Engineer: The target is a MarR family transcriptional regulator from Bacteroidales.

Target sequence: MKFLCALRDLQRAMVLYENSFLNAYGISLNEGMLLCCLSDKQLKATELAESIELTCSNCSKVIKLAEDKGYIARKIGKEDKRQMLFTLTESGKQKIVEIETNTIALPEVLQDYIKCYENKPNLN

Starting binder: SEENIKKLRRLIKRLKKSIEKGKKFFTLVELSDTIRQVVELAAKDNSPEFQELLEEFKKVVEKMFGVSFN

Folding the sequences together gives this model.
């Protein structure tokens, strides 16, 4: 039961981090993951969904949000014209740089939690 | 509870794969969703087999953060 209490505390801290990410960058964590997957390559929608562990419908929603904001663009595959590939725009590349250079720290609750466990290895 | 066992095994396997990729950003997002689901399952299932898997999940999380929950 102690571990489940620790998990609930971690979950709460992770939600706070997700909210801070959205507030700082104007995109969700899922959008940030999408852009990161495309930082050095072009991918099909199915490959993106696998890479960020989303269903095809949820991934399509994240793709639409990033596309509407101008961070990604669609391209028809050169070897297979039935394939639709996604790539970062220049704006998308700059957004990734922004995230990487102005990182958001983990909430203090999460940091204190980790330190507390290290100083008290037997937490009954 | 066989269904709960299968779901927990899948969640653990998925998190381990994310850790192996070494992309900290993705692993944090993966962990957040995984924790939510594990807590939901633990509220429904208290069988010995489920508890053994939960111990395996605990060890994965301990390794991620370099801590012990004991």
């Amino acid at each position: 039961m102690k571990f489940l209490c620790a998990l609930r505390d971690l979950q709460r801290a992770m939600v706070l981090y997700e909210n801070s990410f959205l507030n700082a960058y104007g995109i969700s964590l899922n959008e940030g993951m999408l852009l990161c997957c495309l930082s050095d390559k072009q991918l099909k929608a199915t490959e993106l969904a696998e890479s960020i562990e989303l269903t095809c419908s949820n991934c399509s929603k994240v793709i639409k949000l990033a596309e509407d904001k101008g961070y990604i663009a669609r391209k028809i595959g050169k070897e297979d014209k039935r394939q639709m590939l996604f790539t970062l725009t220049e704006s998308g590349k700059q957004k990734i740089v922004e995230i990487e250079t102005n990182t958001i720290a983990l909430p203090e609750v999460l940091q204190d939690y980790i330190k507390c466990y290290e100083n008290k290895p037997n937490l009954n | 509870s066989e269904e709960n066992i299968k779901k927990l095994r899948r969640l653990i396997k998925r998190l381990k794969k994310s850790i192996e990729k070494g992309k900290k950003f993705f692993t944090l997002v993966e962990l957040s969703d995984t924790i939510r689901q594990v807590v939901e399952l633990a509220a429904k299932d208290n069988s010995p087999e489920f508890q053994e898997l939960l111990e395996e999940f605990k060890k994965v999380v301990e390794k991620m953060f370099g801590v012990s929950f004991n």

Analyst: All structures and binding effects here are computed estimates that experiments would have to confirm.

Engineer: Binder R14, in the first helix, only grazes target E53. Comment on whether R14F favours or disfavours binding.

Analyst: It is predicted to disfavour binding, and no reliable pose emerges. Phenylalanine may be a poor neighbour for an acid, but so faint a contact explains little.

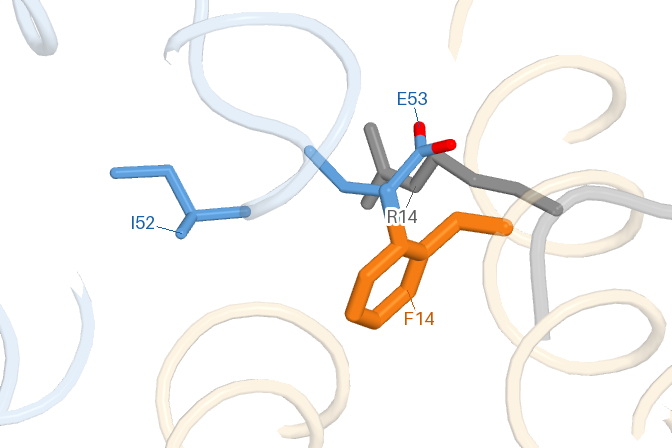
R14F beside target I52 and E53, with the old side chain gray, the new one orange and target residues blue. Each close-up shows one of several predicted models, with close polar atoms joined by dashes; the text goes by what most predictions agree on, which may be fewer bonds.

Engineer: Binder F26, in the second helix, rests on target M33 and C37. Does F26H leave the target bound more firmly than the starting design does?

Analyst: No, less firmly, by prediction. Its placement is uncertain too. A smaller, more polar ring may give up hydrophobic contact that this design needs.

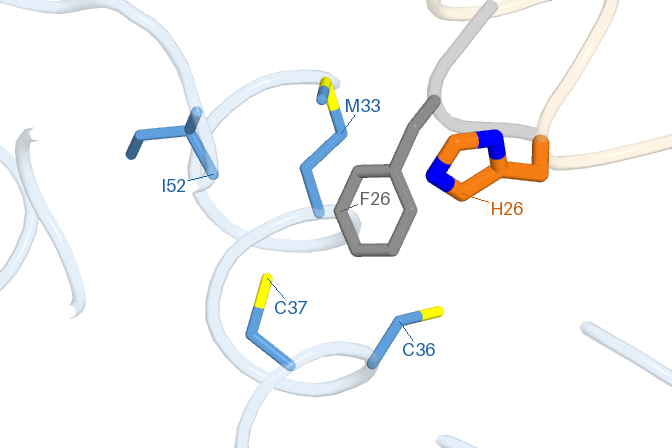
F26H with target M33, C36, C37 and I52.

Engineer: Binder I35, in the second helix, meets target L7, L10 and Q11. Near the binder's end, S68 has no steady partner and N70 brushes target K2. Estimate whether I35T, S68D and N70D together improve, impair or maintain binding.

Analyst: They likely maintain predicted binding. T35 keeps only L7, and neither aspartate finds a lasting partner. Binder L31 picks up target L10, perhaps compensating, while binder L54 loses target F3. The incumbent, our best so far, remains the starting design.

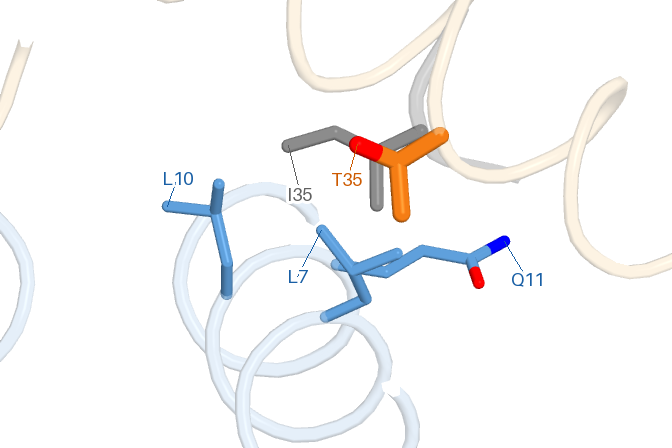
I35T with target L7, L10 and Q11.

Engineer: Binder V39, a turn beyond I35, lies against target R8. Does a design combining R14F, I35T and V39I outperform the incumbent?

Analyst: No, they are predicted to perform alike, so nothing carries forward. F14 skims target E53, T35 keeps only L7, and I39 reaches L7 as well as R8. The larger side chain at 39 may offset the smaller one at 35, though the effects cannot be separated.

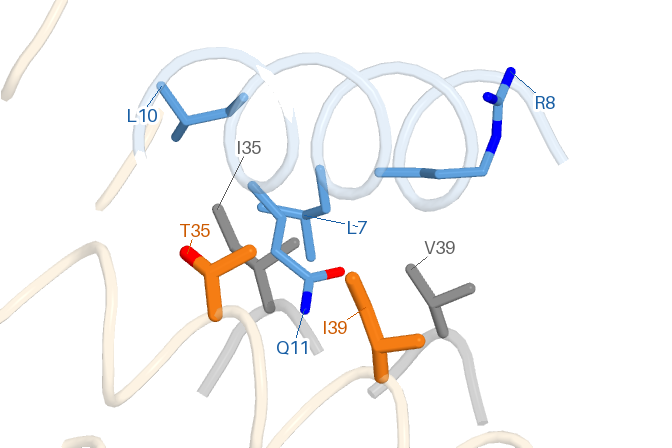
I35T and V39I with target L7, R8, L10 and Q11.

Engineer: Comment on F26H with I35V and N70D, which alter the contacts with target M33 and C37, the L7 patch, and K2.

Analyst: The combination is expected neither to favour nor to disfavour binding, and the incumbent stays. H26 holds target M33 but not C37, V35 retains all three partners, and D70 still grazes K2. The contacts don't show why histidine is tolerated in this company.

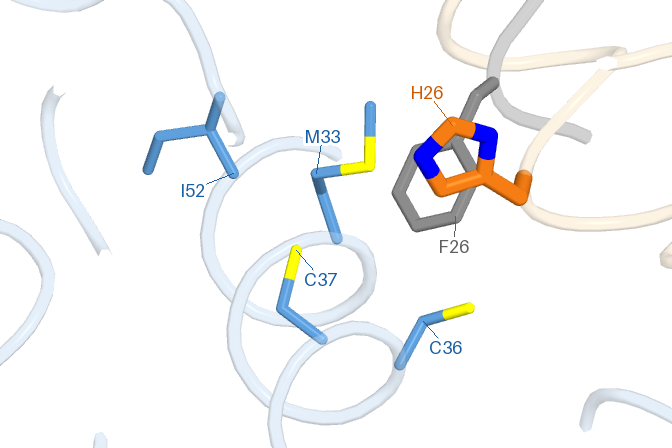
F26H with target M33, C36, C37 and I52.

Engineer: Binder A42, late in the second helix, sits against target L4. Is the target held more firmly with A42G?

Analyst: No, about as firmly in the prediction, so alanine stays. Glycine hardly reaches L4, while binder V39 adds target L7. The methyl group seems to contribute little.

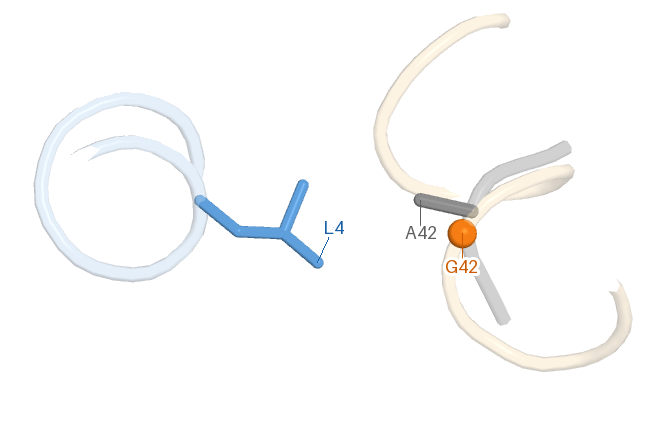
A42G near target L4, with the old binder laid onto the new pose.

Engineer: Besides R14 near target E53, the binder has S32, which touches target M14 and hydrogen-bonds to E18, and F69, which lies on target F3 and A6. Estimate the effect of R14M, S32L and F69Y.

Analyst: They likely impair predicted binding, and leave no dependable pose. Leucine cannot make serine's hydrogen bond, and tyrosine brings a hydroxyl to a nonpolar patch, but no single mutation can be blamed.

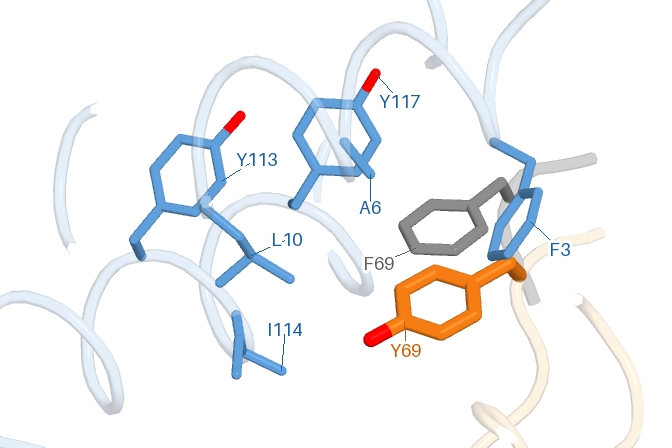
F69Y with target F3, A6, L10, Y113, I114 and Y117.

Engineer: In the second helix, binder E30 sits near the like charge of target E53, and V38 just reaches target L7. F65, in the third, has no steady partner. Does a design with E30H, V38T and F65L outperform the incumbent?

Analyst: Yes, by a large predicted margin, and it becomes the incumbent. H30 settles on target M33, T38 and binder V39 contact target L7, and L65 lightly touches target V109 and L110. Relieving the repulsion between glutamates is a plausible reason, but the three share the credit.

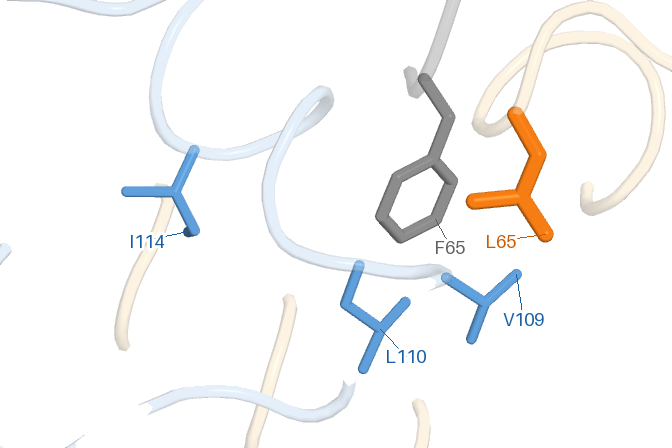
F65L with target V109, L110 and I114.

Engineer: Binder R14 and K17 now both lean on target E53, with R14 hydrogen-bonding to its backbone. Binder V39 meets target L7, R8 and Q11. Comment on R14H, K17E and V39D together.

Analyst: They are predicted to disfavour binding strongly, with no trustworthy pose. Replacing two positive residues beside E53, one with an acid, probably hurts, as might putting a charge against L7.

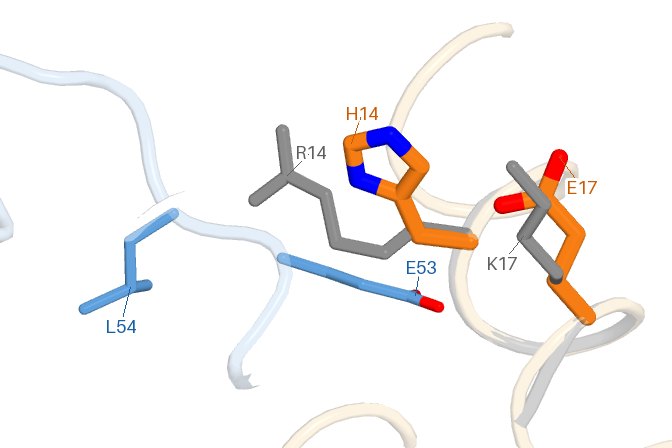
R14H and K17E near target E53 and L54, with the variant laid onto the earlier design's pose.

Engineer: Does R14F alone, at that hydrogen bond to target E53, give a firmer hold than the incumbent has?

Analyst: No, a far weaker one is predicted. F14 still lies against E53, but its ring cannot donate the bond. Binder L65 and F69 gain target L10, while binder V61 loses target F3. Arginine seems to matter more now that it engages E53 closely.

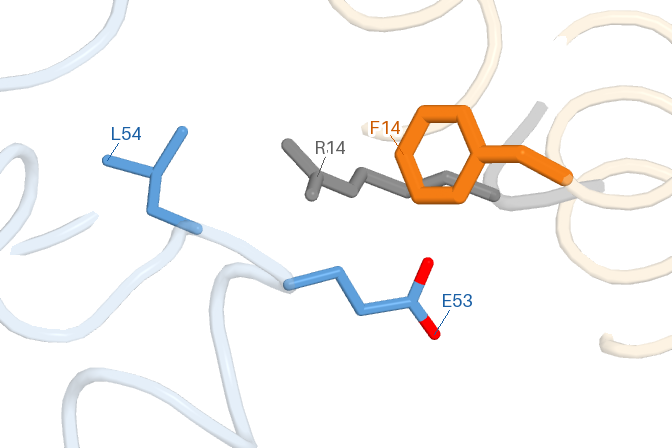
R14F with target E53 and L54.

Engineer: Binder F26 currently contacts target M33, C36, C37 and I52. Estimate what F26H does on this incumbent.

Analyst: It likely improves predicted binding greatly, and is carried forward. H26 keeps M33 and I52 and hydrogen-bonds to the backbone of target S51. Nearby, binder G22 bonds backbone to backbone with target E118, K23 meets target Y117, and K24 forms a salt bridge with target D112, although binder S32 loses its bond to target E18. Histidine may help seat this turn of the binder. It gave no gain on the starting design, so its value appears to depend on the surrounding residues.

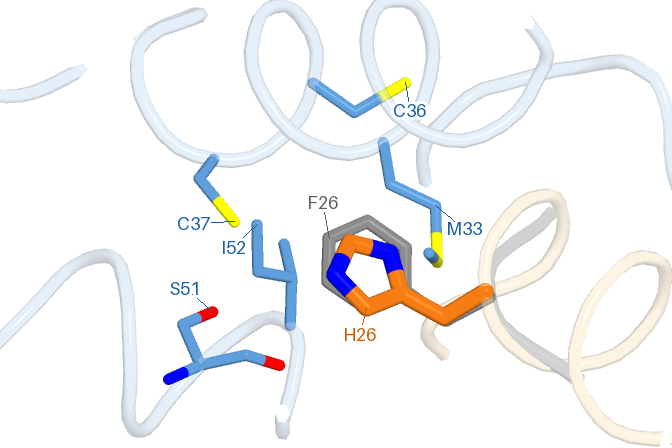
F26H with target M33, C36, C37, S51 and I52.

Engineer: Binder F25 nestles among target F21, L29, G32, M33, C36 and I114, and its backbone bonds to target Y113 and K115. Does F25Y outperform the incumbent?

Analyst: No, it is predicted to underperform. Y25 keeps F21, M33 and C36 and adds target I99, but loses the rest, including both backbone bonds. The new contacts of binder G22, K23 and K24 go too. The hydroxyl probably fits poorly in this hydrophobic pocket.

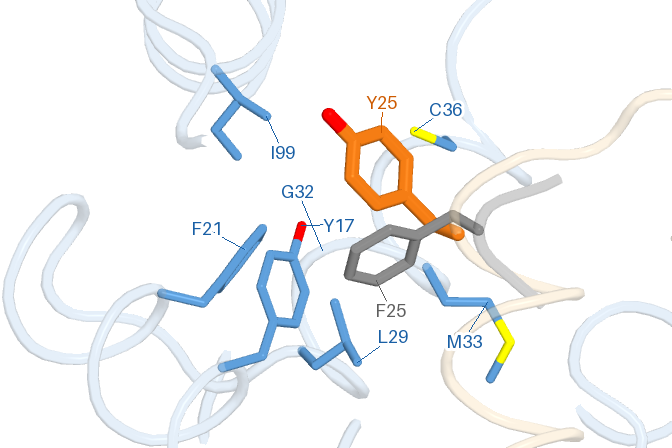
F25Y with target Y17, F21, L29, G32, M33, C36 and I99.

Engineer: Binder L65 rests on target V109. Comment on how L65V affects binding.

Analyst: It strongly disfavours binding in the model. Valine still touches V109, yet binder G22, K23 and K24 lose their links to target E118, Y117 and D112, and new contacts, including K24 with E118, don't compensate. A shorter, beta-branched residue may support the helix less well, but the local contact doesn't explain the loss.

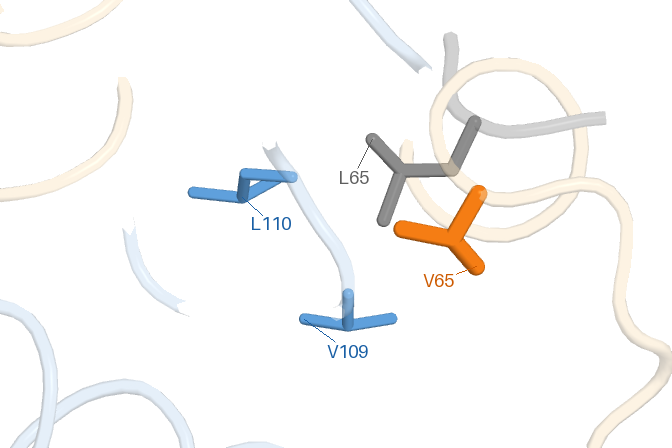
L65V with target V109 and L110.

Engineer: Binder G22, in a loop, bonds to the backbone of target E118. V39 touches target L7 and R8, and K58, in the third helix, touches target F3. Do G22N, V39Y and K58M bind the target more firmly?

Analyst: No, the predicted hold is much weaker, and the pose shifts. Y39 adds target L4 and M58 adds L7, but N22 has no steady partner, and binder K23 and K24 lose contacts with target Y117, D112 and Y113. The loop may need glycine's flexibility, or tyrosine's bulk may displace the binder.

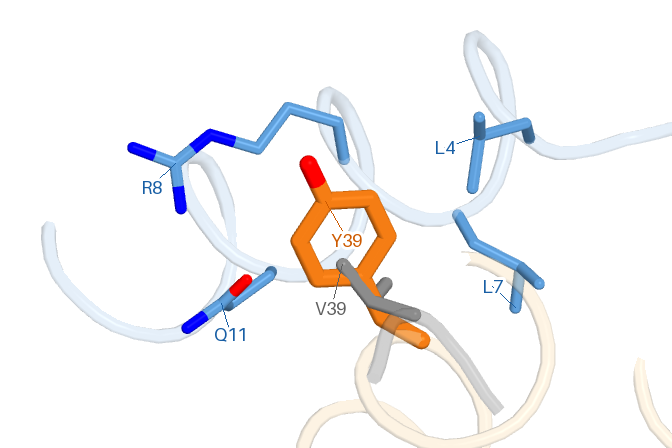
V39Y with target L4, L7, R8 and Q11, the old binder laid onto the new pose.

Engineer: Binder K23 hydrogen-bonds to target S51 and lies on Y117, R36 forms a salt bridge with target E18, and F69 covers target F3 and A6. Estimate the effect of K23V, R36Q and F69D.

Analyst: They likely impair predicted binding severely, and no credible pose remains. Each could plausibly hurt: valine has no polar tip, glutamine has no charge, and aspartate puts a charge on a hydrophobic surface.

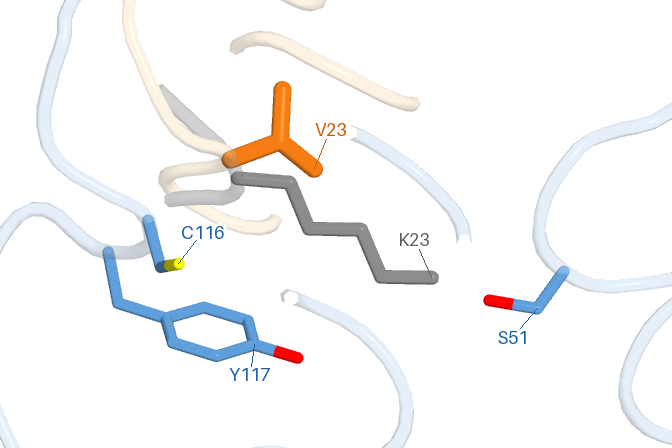
K23V near target S51, C116 and Y117, with the variant laid onto the earlier design's pose.

Engineer: Binder V29, in the second helix, contacts target L29 and M33. Does V29A outperform the incumbent?

Analyst: No, it is predicted to fall far short. Alanine touches both residues, but binder G22, K23 and K24 again lose their links to target E118, Y117 and D112. Valine's bulk may keep this end of the helix in position.

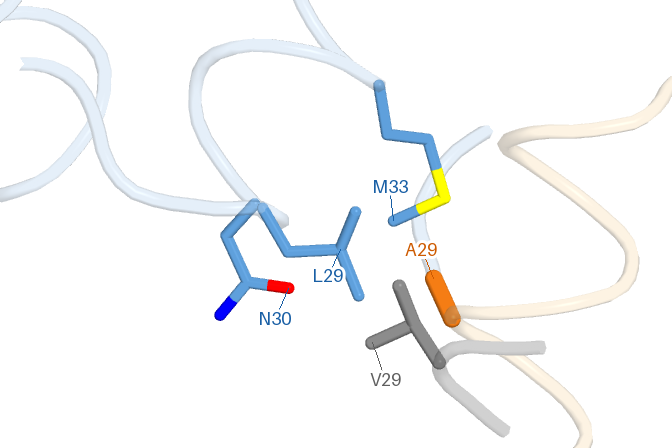
V29A with target L29, N30 and M33.

Engineer: Which design is best overall?

Analyst: The incumbent, carrying F26H, E30H, V38T and F65L. It is predicted to bind far better than the start, with a confidently modelled interface.

Final binder: SEENIKKLRRLIKRLKKSIEKGKKFHTLVHLSDTIRQTVELAAKDNSPEFQELLEEFKKVVEKMLGVSFN

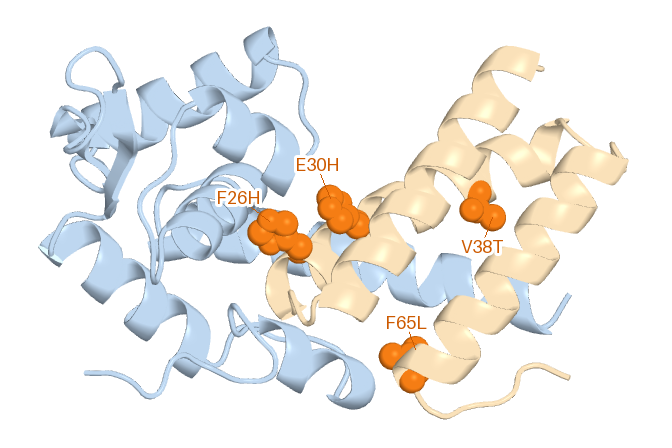
The final complex, with the target pale blue, the binder pale orange and side chains that differ from the start as orange spheres.

Engineer: What does this target want from a binder?

Analyst: The predictions favour well-fitted hydrophobic side chains: binder F25 in the pocket around target F21 and M33, V29 against target L29, and L65 by target V109. Binder I35, V39, L54, F57, V61 and F69 cover the stretch from target F3 to Q11, where modest changes at 35, 39 and 42 were tolerated in the starting design.

Around these, the models favour matched polar partners: binder R14 with target E53, K24 with target D112, and R36 with target E18. Histidine at 26 can reach the backbone of target S51, but helps only once H30, T38 and L65 are present. The binder's G22 to K24 segment also looks important, since several weaker designs lose its contacts with the target's C-terminal region.

The predictions argue against a hydroxyl on F25, smaller residues at 29 or 65, and phenylalanine at 14. Less certainly, because those mutations come in groups, they discourage acids near target E53 or on the hydrophobic patches.